Target sequence (group-specific protein, possibly a single domain): MSSFMLRRMRYMELTLICVGEESKVNSLRDLVAFQHELVIFTANEEIADEVRDCGFDWTYSCSKEQDFTSICECIKKVILLGDELPIVSFFTEHIRFSFQAPITVVTRNKRYPARLYEIMGATFVVFTNCDNISFLFFE

Starting sequence of the 75-residue minibinder: NPYGLDEPPVANFPPEEVKEHTDLLVDIAEYKLKNGISEERTKRLIYAMGYYVGGEKAEEILEEVIRRAKERLAQ

Here is the predicted structure of the unmutated complex.
Amino acid sequence: MSSFMLRRMRYMELTLICVGEESKVNSLRDLVAFQHELVIFTANEEIADEVRDCGFDWTYSCSKEQDFTSICECIKKVILLGDELPIVSFFTEHIRFSFQAPITVVTRNKRYPARLYEIMGATFVVFTNCDNISFLFFE
Amino acid sequence: NPYGLDEPPVANFPPEEVKEHTDLLVDIAEYKLKNGISEERTKRLIYAMGYYVGGEKAEEILEEVIRRAKERLAQ
Repeated sequence: MSSFMLRRMRYMELTLICVGEESKVNSLRDLVAFQHELVIFTANEEIADEVRDCGFDWTYSCSKEQDFTSICECIKKVILLGDELPIVSFFTEHIRFSFQAPITVVTRNKRYPARLYEIMGATFVVFTNCDNISFLFFE
Repeated sequence: NPYGLDEPPVANFPPEEVKEHTDLLVDIAEYKLKNGISEERTKRLIYAMGYYVGGEKAEEILEEVIRRAKERLAQ
């Protein structure tokens, strides 16, 4: 069994991070140390390439057909980084179709109440002006 | 139901904010339809959000939103 497969089996409790906007890639830079617990899902291949350049090997994009069957039960939580509600709504629908894990939307967009995000499918909404999201992993 | 209500909650937005949020729903519907989400699934979400935004006007909001989204996509 490959070294990658052994590490994947050890960390069968995974976090899916959804990145819909290029501006959110910078939020991931401090998380490279956690990459063996993370799967990154992006809106397009351009963003996915930027995420891979940061050091995240396990990165997929919506613009390519992906088979999540092997990992869907391993995803225990979803973090969605997004300020543009149409993109947030698209990702939450995609996630709810494939996964049952709770979805945390992390956003700077305080213009709209948390209730709208919740109707779209968010379990939790975190309003923050800070790019650093490492606090979601210190438990 | 995470809200624990027999009826979904309704915001008490003034008319200006109802219009603002209706415009947002058009953006949401347009994006979903453009990216392959079915009209049926799009309508379900827009109705739920429209009920929060406008209460009993939810059906009127839904019809407006879908019409405007389709007009944008047809250009």

The site was largely helical. Binder helix 1 lay across target Leu85, Pro86, Ile87, Ser89, Phe90 and Glu93 and reached loop residues Arg111 and Tyr112, while binder helix 2 covered target Pro113, Arg115, Leu116, Ile119 and Met120. Throughout, residues numbered 85 or higher are the target's, and all others the binder's. All structures and binding outcomes were computed predictions, not measurements.

Tyr52 to Trp, in helix 2, was predicted to bind more weakly than the starting design. Tyrosine had rested against target Pro113, Arg115, Leu116 and Ile119, whereas tryptophan kept only Pro113 and Leu116. Binder Leu45 and Met49 also lost some packing, suggesting that the larger ring disturbed the seating of the helix.

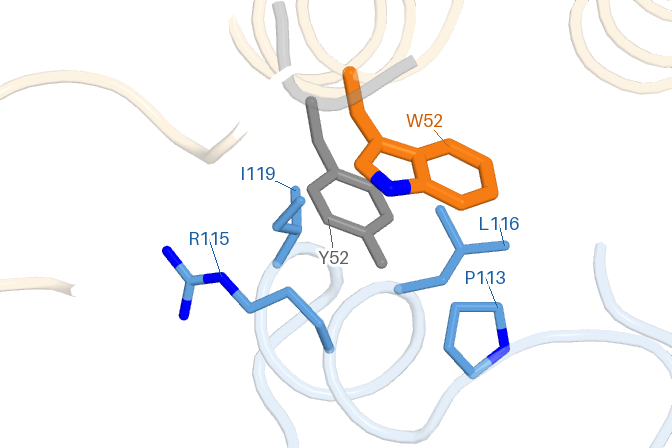
Tyr52 to Trp beside target Pro113, Arg115, Leu116 and Ile119, with the old side chain gray, the new one orange and target residues blue. Each close-up shows one of several predicted models, with close polar atoms joined by dashes; the text follows the consensus of the predictions, so the two can differ.

Tyr3 to Trp, Leu24 to Asp, Leu45 to Phe and Val53 to Tyr made predicted binding far inferior to the running best. No reliable pose emerged. A charge where Leu24 had met target Leu85 and Tyr112, or extra bulk where Leu45 had met Ile119 and Met120, may have spoiled the hydrophobic fit.

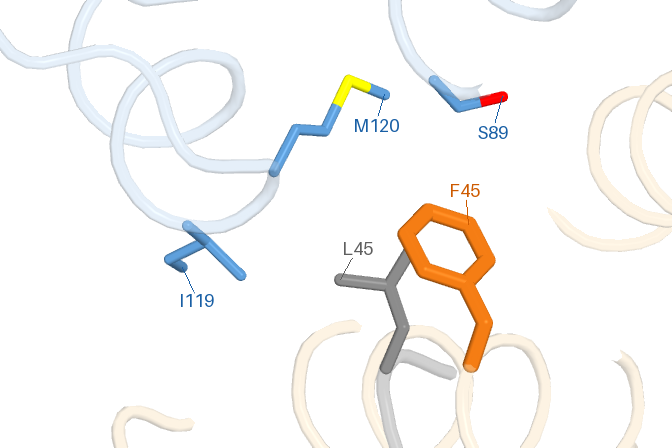
Leu45 to Phe beside target Ser89, Ile119 and Met120.

The Glu20 to Pro form performed far worse than the running best in the predictions. This helix 1 position lost its salt bridge to target Arg111, and a new one between binder Glu7 and Arg115 did not compensate. Proline, lacking a backbone amide hydrogen, may also have destabilized the helix.

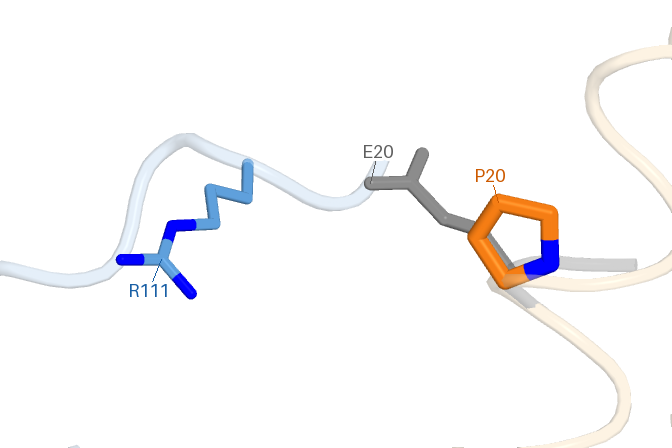
Glu20 to Pro beside target Arg111.

Phe13 to Tyr, in the loop before helix 1, was predicted to bind more strongly and became the running best. Both rings only grazed target Pro113, so the contacts did not explain the benefit of the added hydroxyl.

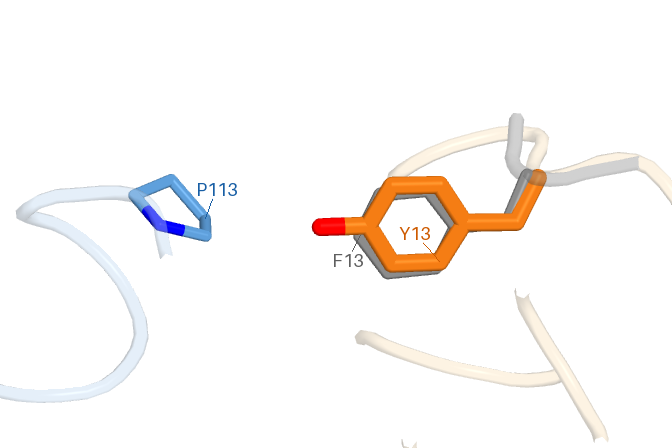
Phe13 to Tyr beside target Pro113.

Glu20 to Asp, Tyr31 to Phe, Lys32 to Gly and Asn35 to Gly, all in helix 1, left computed binding far inferior to the running best. The binder could not be placed with confidence. The glycines removed side chains that had engaged target Ser89, Glu93 and Phe90, and probably made the helix more flexible.

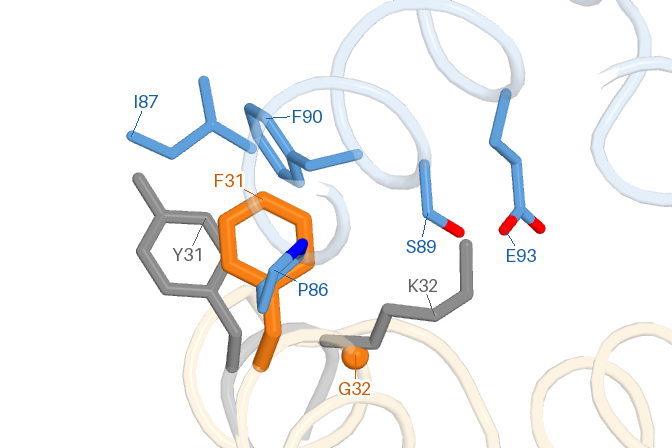
Tyr31 to Phe and Lys32 to Gly, laid onto the earlier pose, with target Pro86, Ile87, Ser89, Phe90 and Glu93.

The variant with Tyr13 to Asp, Glu17 to Arg, Glu20 to Lys and Tyr31 to Gln fared far worse in the modelling. Its pose was uncertain. Both glutamates had formed salt bridges with target Arg111, so reversing their charges plausibly introduced repulsion, while glutamine offered less nonpolar surface to Pro86, Ile87 and Phe90.

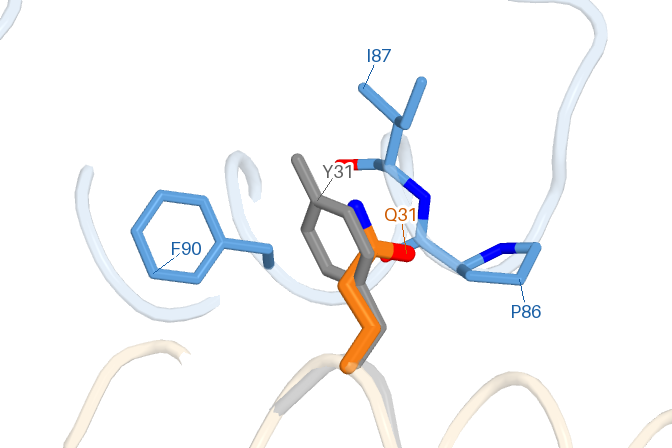
Tyr31 to Gln, laid onto the earlier pose, with target Pro86, Ile87 and Phe90.

Tyr13 to Phe, Glu20 to Asp, Ile28 to Phe and Lys32 to Asn gave a binder expected to bind far more weakly than the running best. No dependable complex was obtained. The shorter residues at 20 and 32 might have fallen short of target Arg111 and Glu93, and a ring at 28 might have crowded Leu85 and Pro86.

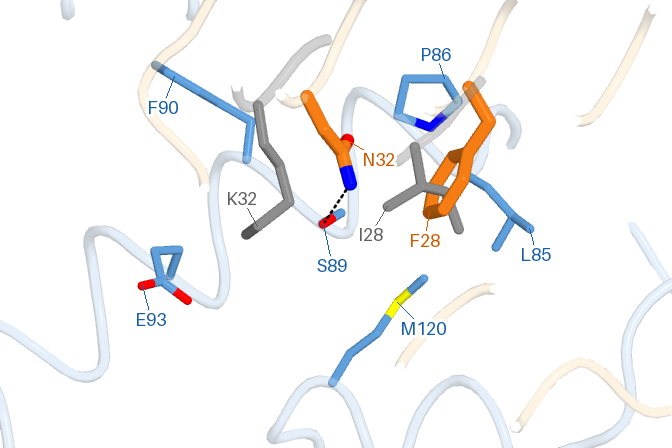
Ile28 to Phe and Lys32 to Asn beside target Leu85, Pro86, Ser89 and Glu93.

Leu24 to Asp, Tyr31 to Phe, Met49 to Leu and Gly50 to Ala made modelled binding far inferior. Asp24 gained a salt bridge to target Arg111 and a hydrogen bond to Tyr112 but left Leu85. Phe31 lost Ile87, Leu49 lost Leu116, and Ala50 made no consistent contact. The new polar bonds apparently could not offset the lost hydrophobic packing.

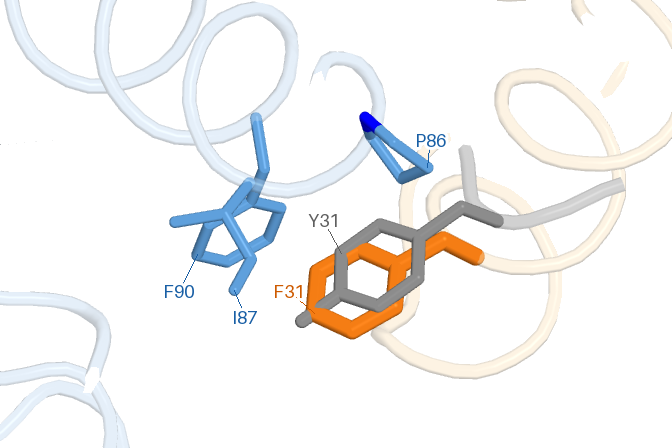
Tyr31 to Phe beside target Pro86, Ile87 and Phe90.

The Met49 to Phe form was computed to perform worse than the running best. From helix 2, methionine had spanned target Leu116, Ile119 and Met120, but phenylalanine touched only Leu116. A rigid ring probably followed this surface less well than an aliphatic chain.

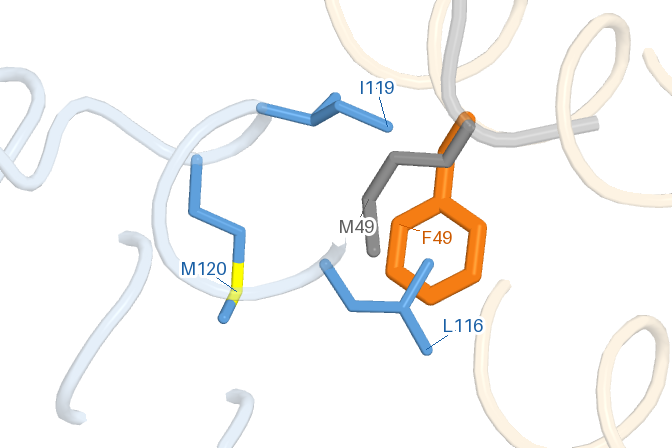
Met49 to Phe beside target Leu116, Ile119 and Met120.

Asp27 to Tyr, Lys32 to Arg, Ala48 to Val and Met49 to Leu together weakened predicted binding. Arg32 added packing on target Glu93 and a hydrogen bond to the Ser89 backbone, Val48 pressed against Ile119, Leu49 kept methionine's partners, and Tyr27 remained at the edge of Pro86. These contacts did not account for the decline.

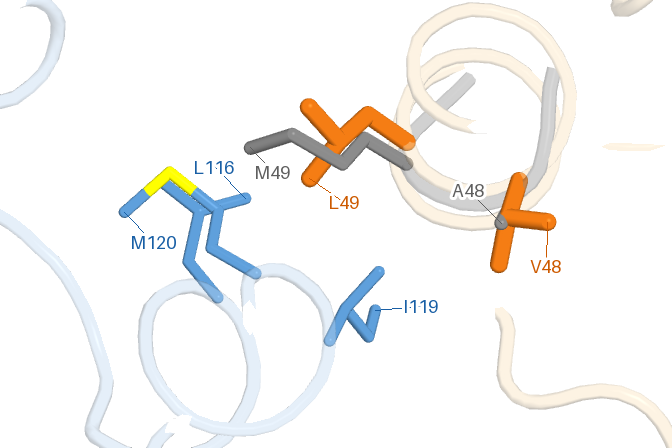
Met49 to Leu and Ala48 to Val beside target Leu116, Ile119 and Met120.

Glu7 to Leu, in the N-terminal loop, made predicted binding superior to the running best and was carried forward. Neither residue touched the target consistently, but neighbouring Pro8 gained packing on target Ile119, while Leu45 lost Met120. The benefit may have been indirect, through a repositioned loop.

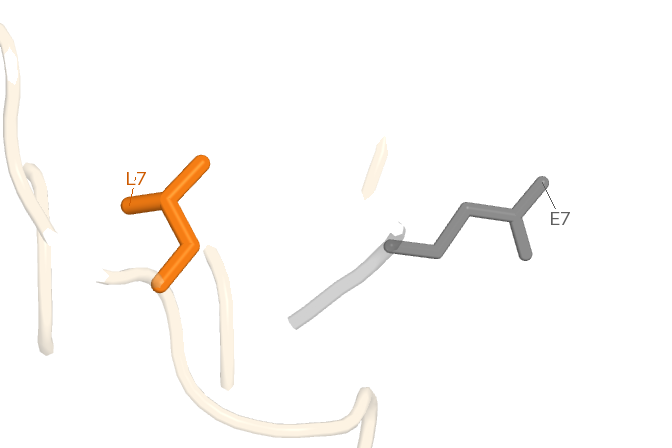
Glu7 to Leu, with the old binder laid onto the new pose and no target residue near enough to draw.

The variant with Pro9 to Trp, Tyr13 to Ile, Ile37 to Tyr and Arg41 to Asn performed far worse in the predictions. It had no trustworthy pose. Asparagine could not reproduce the salt bridge from Arg41 to target Glu93, and large rings may have fitted poorly where Pro9 had met Arg115 and Ile37 had met Phe90 and Glu93.

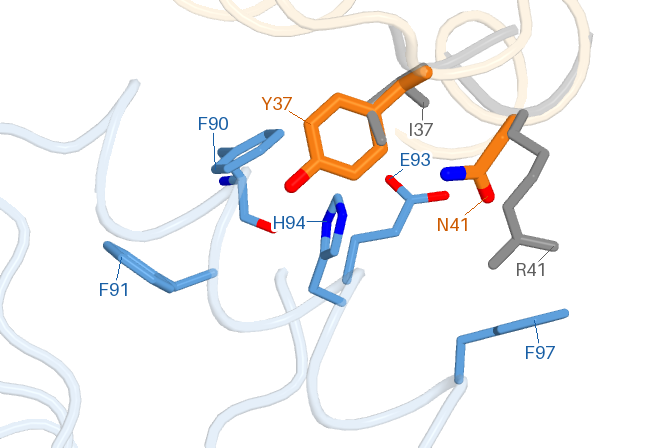
Ile37 to Tyr and Arg41 to Asn, laid onto the earlier pose, with target Phe90, Phe91, Glu93, His94 and Phe97.

Glu20 to Trp was predicted to bind far more weakly than the running best. Tryptophan traded the salt bridge with target Arg111 for packing on Tyr112, while binder His21 lost Tyr112 and Tyr52 lost Pro113. Together with the proline result, this suggested a preference for glutamate beside this target loop.

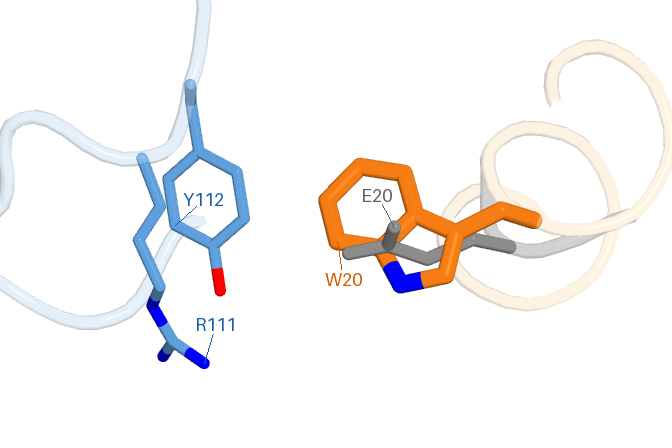
Glu20 to Trp beside target Arg111 and Tyr112.

Tyr13 to Phe, Pro14 to Ser, Lys32 to Arg and Tyr52 to Phe made computed binding superior, and this variant became the running best. Arg32 kept lysine's bonds to target Ser89 and Glu93 and added packing on Glu93. Phe52 retained all of tyrosine's partners, implying that the hydroxyl was dispensable. Positions 13 and 14 stayed peripheral, and no single substitution could be credited.

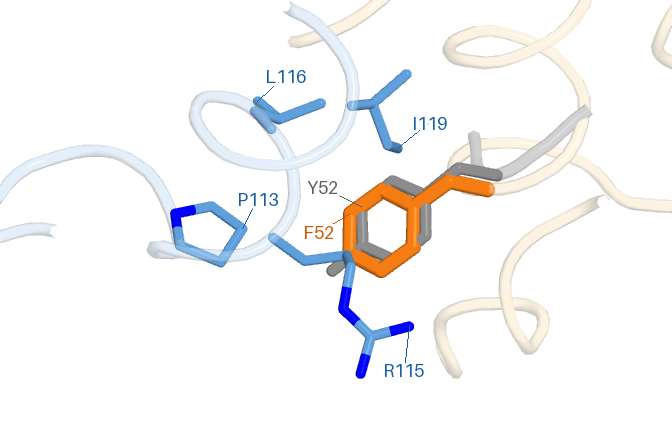
Tyr52 to Phe beside target Pro113, Arg115, Leu116 and Ile119.

The Tyr31 to Gly form was modelled as far worse than the running best. Packing on target Pro86, Ile87 and Phe90 vanished and the binder shifted, with Leu24 leaving Leu85 and the N-terminal loop rearranging its contacts. The ring therefore appeared to anchor helix 1.

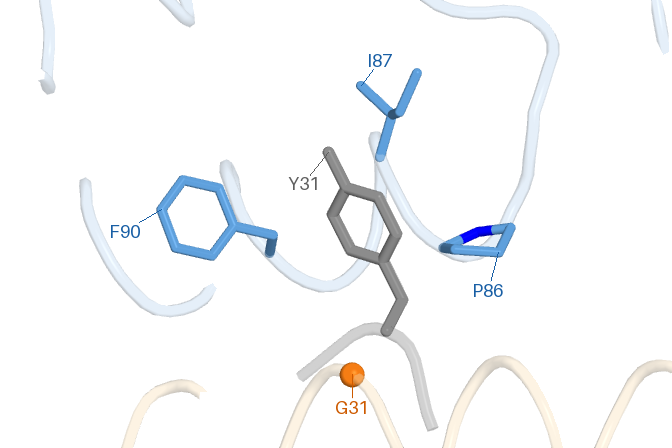
Tyr31 to Gly beside target Pro86, Ile87 and Phe90.

Tyr31 to Leu gave far weaker predicted binding than the running best. Leucine still reached target Pro86 and Ile87 but not Phe90, and binder Arg41 lost its packing on Glu93. Hydrophobicity alone seemed insufficient without the reach of an aromatic ring.

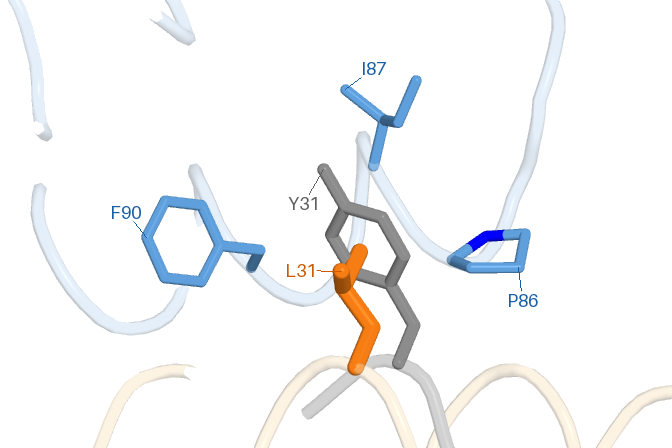
Tyr31 to Leu beside target Pro86, Ile87 and Phe90.

Tyr31 to Phe, Ala48 to Tyr, Met49 to Leu and Phe52 to Leu made expected binding far inferior. The binder's placement was unreliable. Tyrosine may have been too large where Ala48 had just brushed target Ile119, and Leu52 too small to span Pro113 to Ile119, although neither change was tested alone.

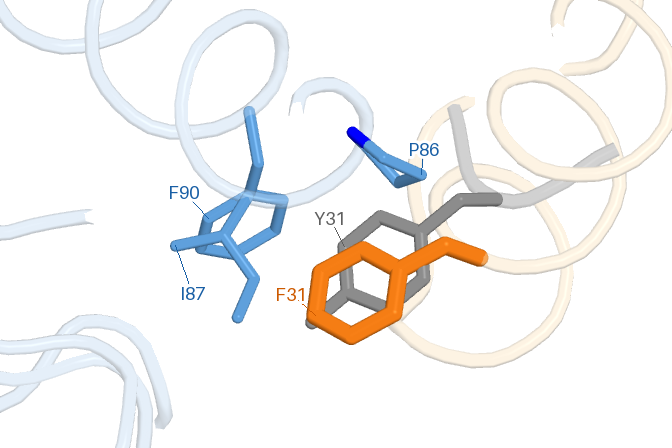
Tyr31 to Phe beside target Pro86, Ile87 and Phe90.

The variant with Pro9 to Glu, Tyr47 to Phe, Met49 to Leu and Phe52 to Tyr was predicted to perform about on a par with the running best and was not retained. Glu9 added a salt bridge to target Arg115, Leu49 and Tyr52 preserved the existing packing, and Phe47 had no lasting contact. Binder Leu45 lost Ile119, so small gains and losses may have cancelled.

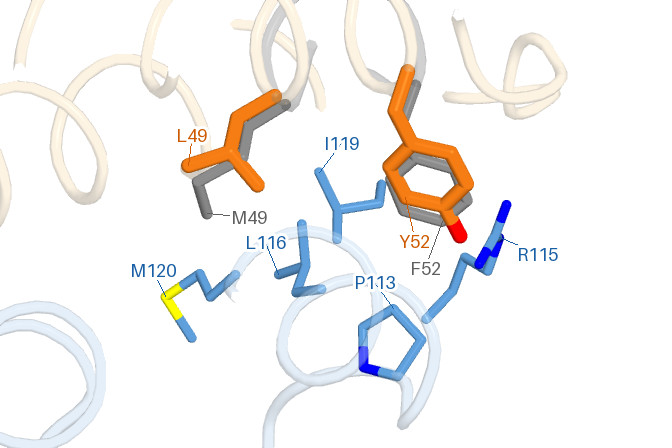
Phe52 to Tyr and Met49 to Leu beside target Pro113, Arg115, Leu116, Ile119 and Met120.

The best design overall carried Glu7 to Leu, Pro14 to Ser, Lys32 to Arg and Tyr52 to Phe, with position 13 back at phenylalanine. It was predicted to bind far better than the start, through a confidently modelled interface.

Its sequence was: NPYGLDLPPVANFSPEEVKEHTDLLVDIAEYRLKNGISEERTKRLIYAMGYFVGGEKAEEILEEVIRRAKERLAQ

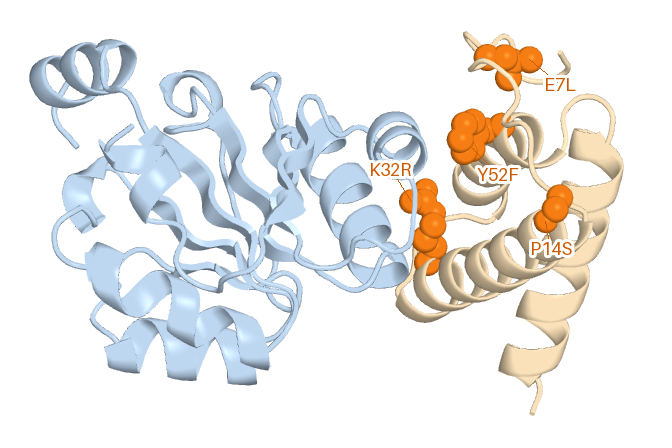
The whole final complex, with the target pale blue, the binder pale orange and side chains that differ from the start as orange spheres.

Overall, the predictions favored hydrophobic packing from both binder helices, bordered by complementary charges. On helix 1, single substitutions supported tyrosine at 31 against target Pro86, Ile87 and Phe90, and glutamate at 20, although in the best design Glu20 lay against Tyr112 rather than pairing with Arg111. On helix 2, the predictions favored methionine, or possibly leucine, at 49 and a single aromatic ring at 52 over target Leu116 and Ile119. Evidence was less direct for aliphatic residues at 24, 28, 37 and 45, and for long basic side chains at 32 and 41 facing target Glu93. Leucine was preferred to glutamate at loop position 7 despite making no steady contact. The changes to avoid were proline or tryptophan at 20, loss of the ring at 31, phenylalanine at 49, tryptophan at 52 and, less certainly, a charge at 24 or positive charges near target Arg111.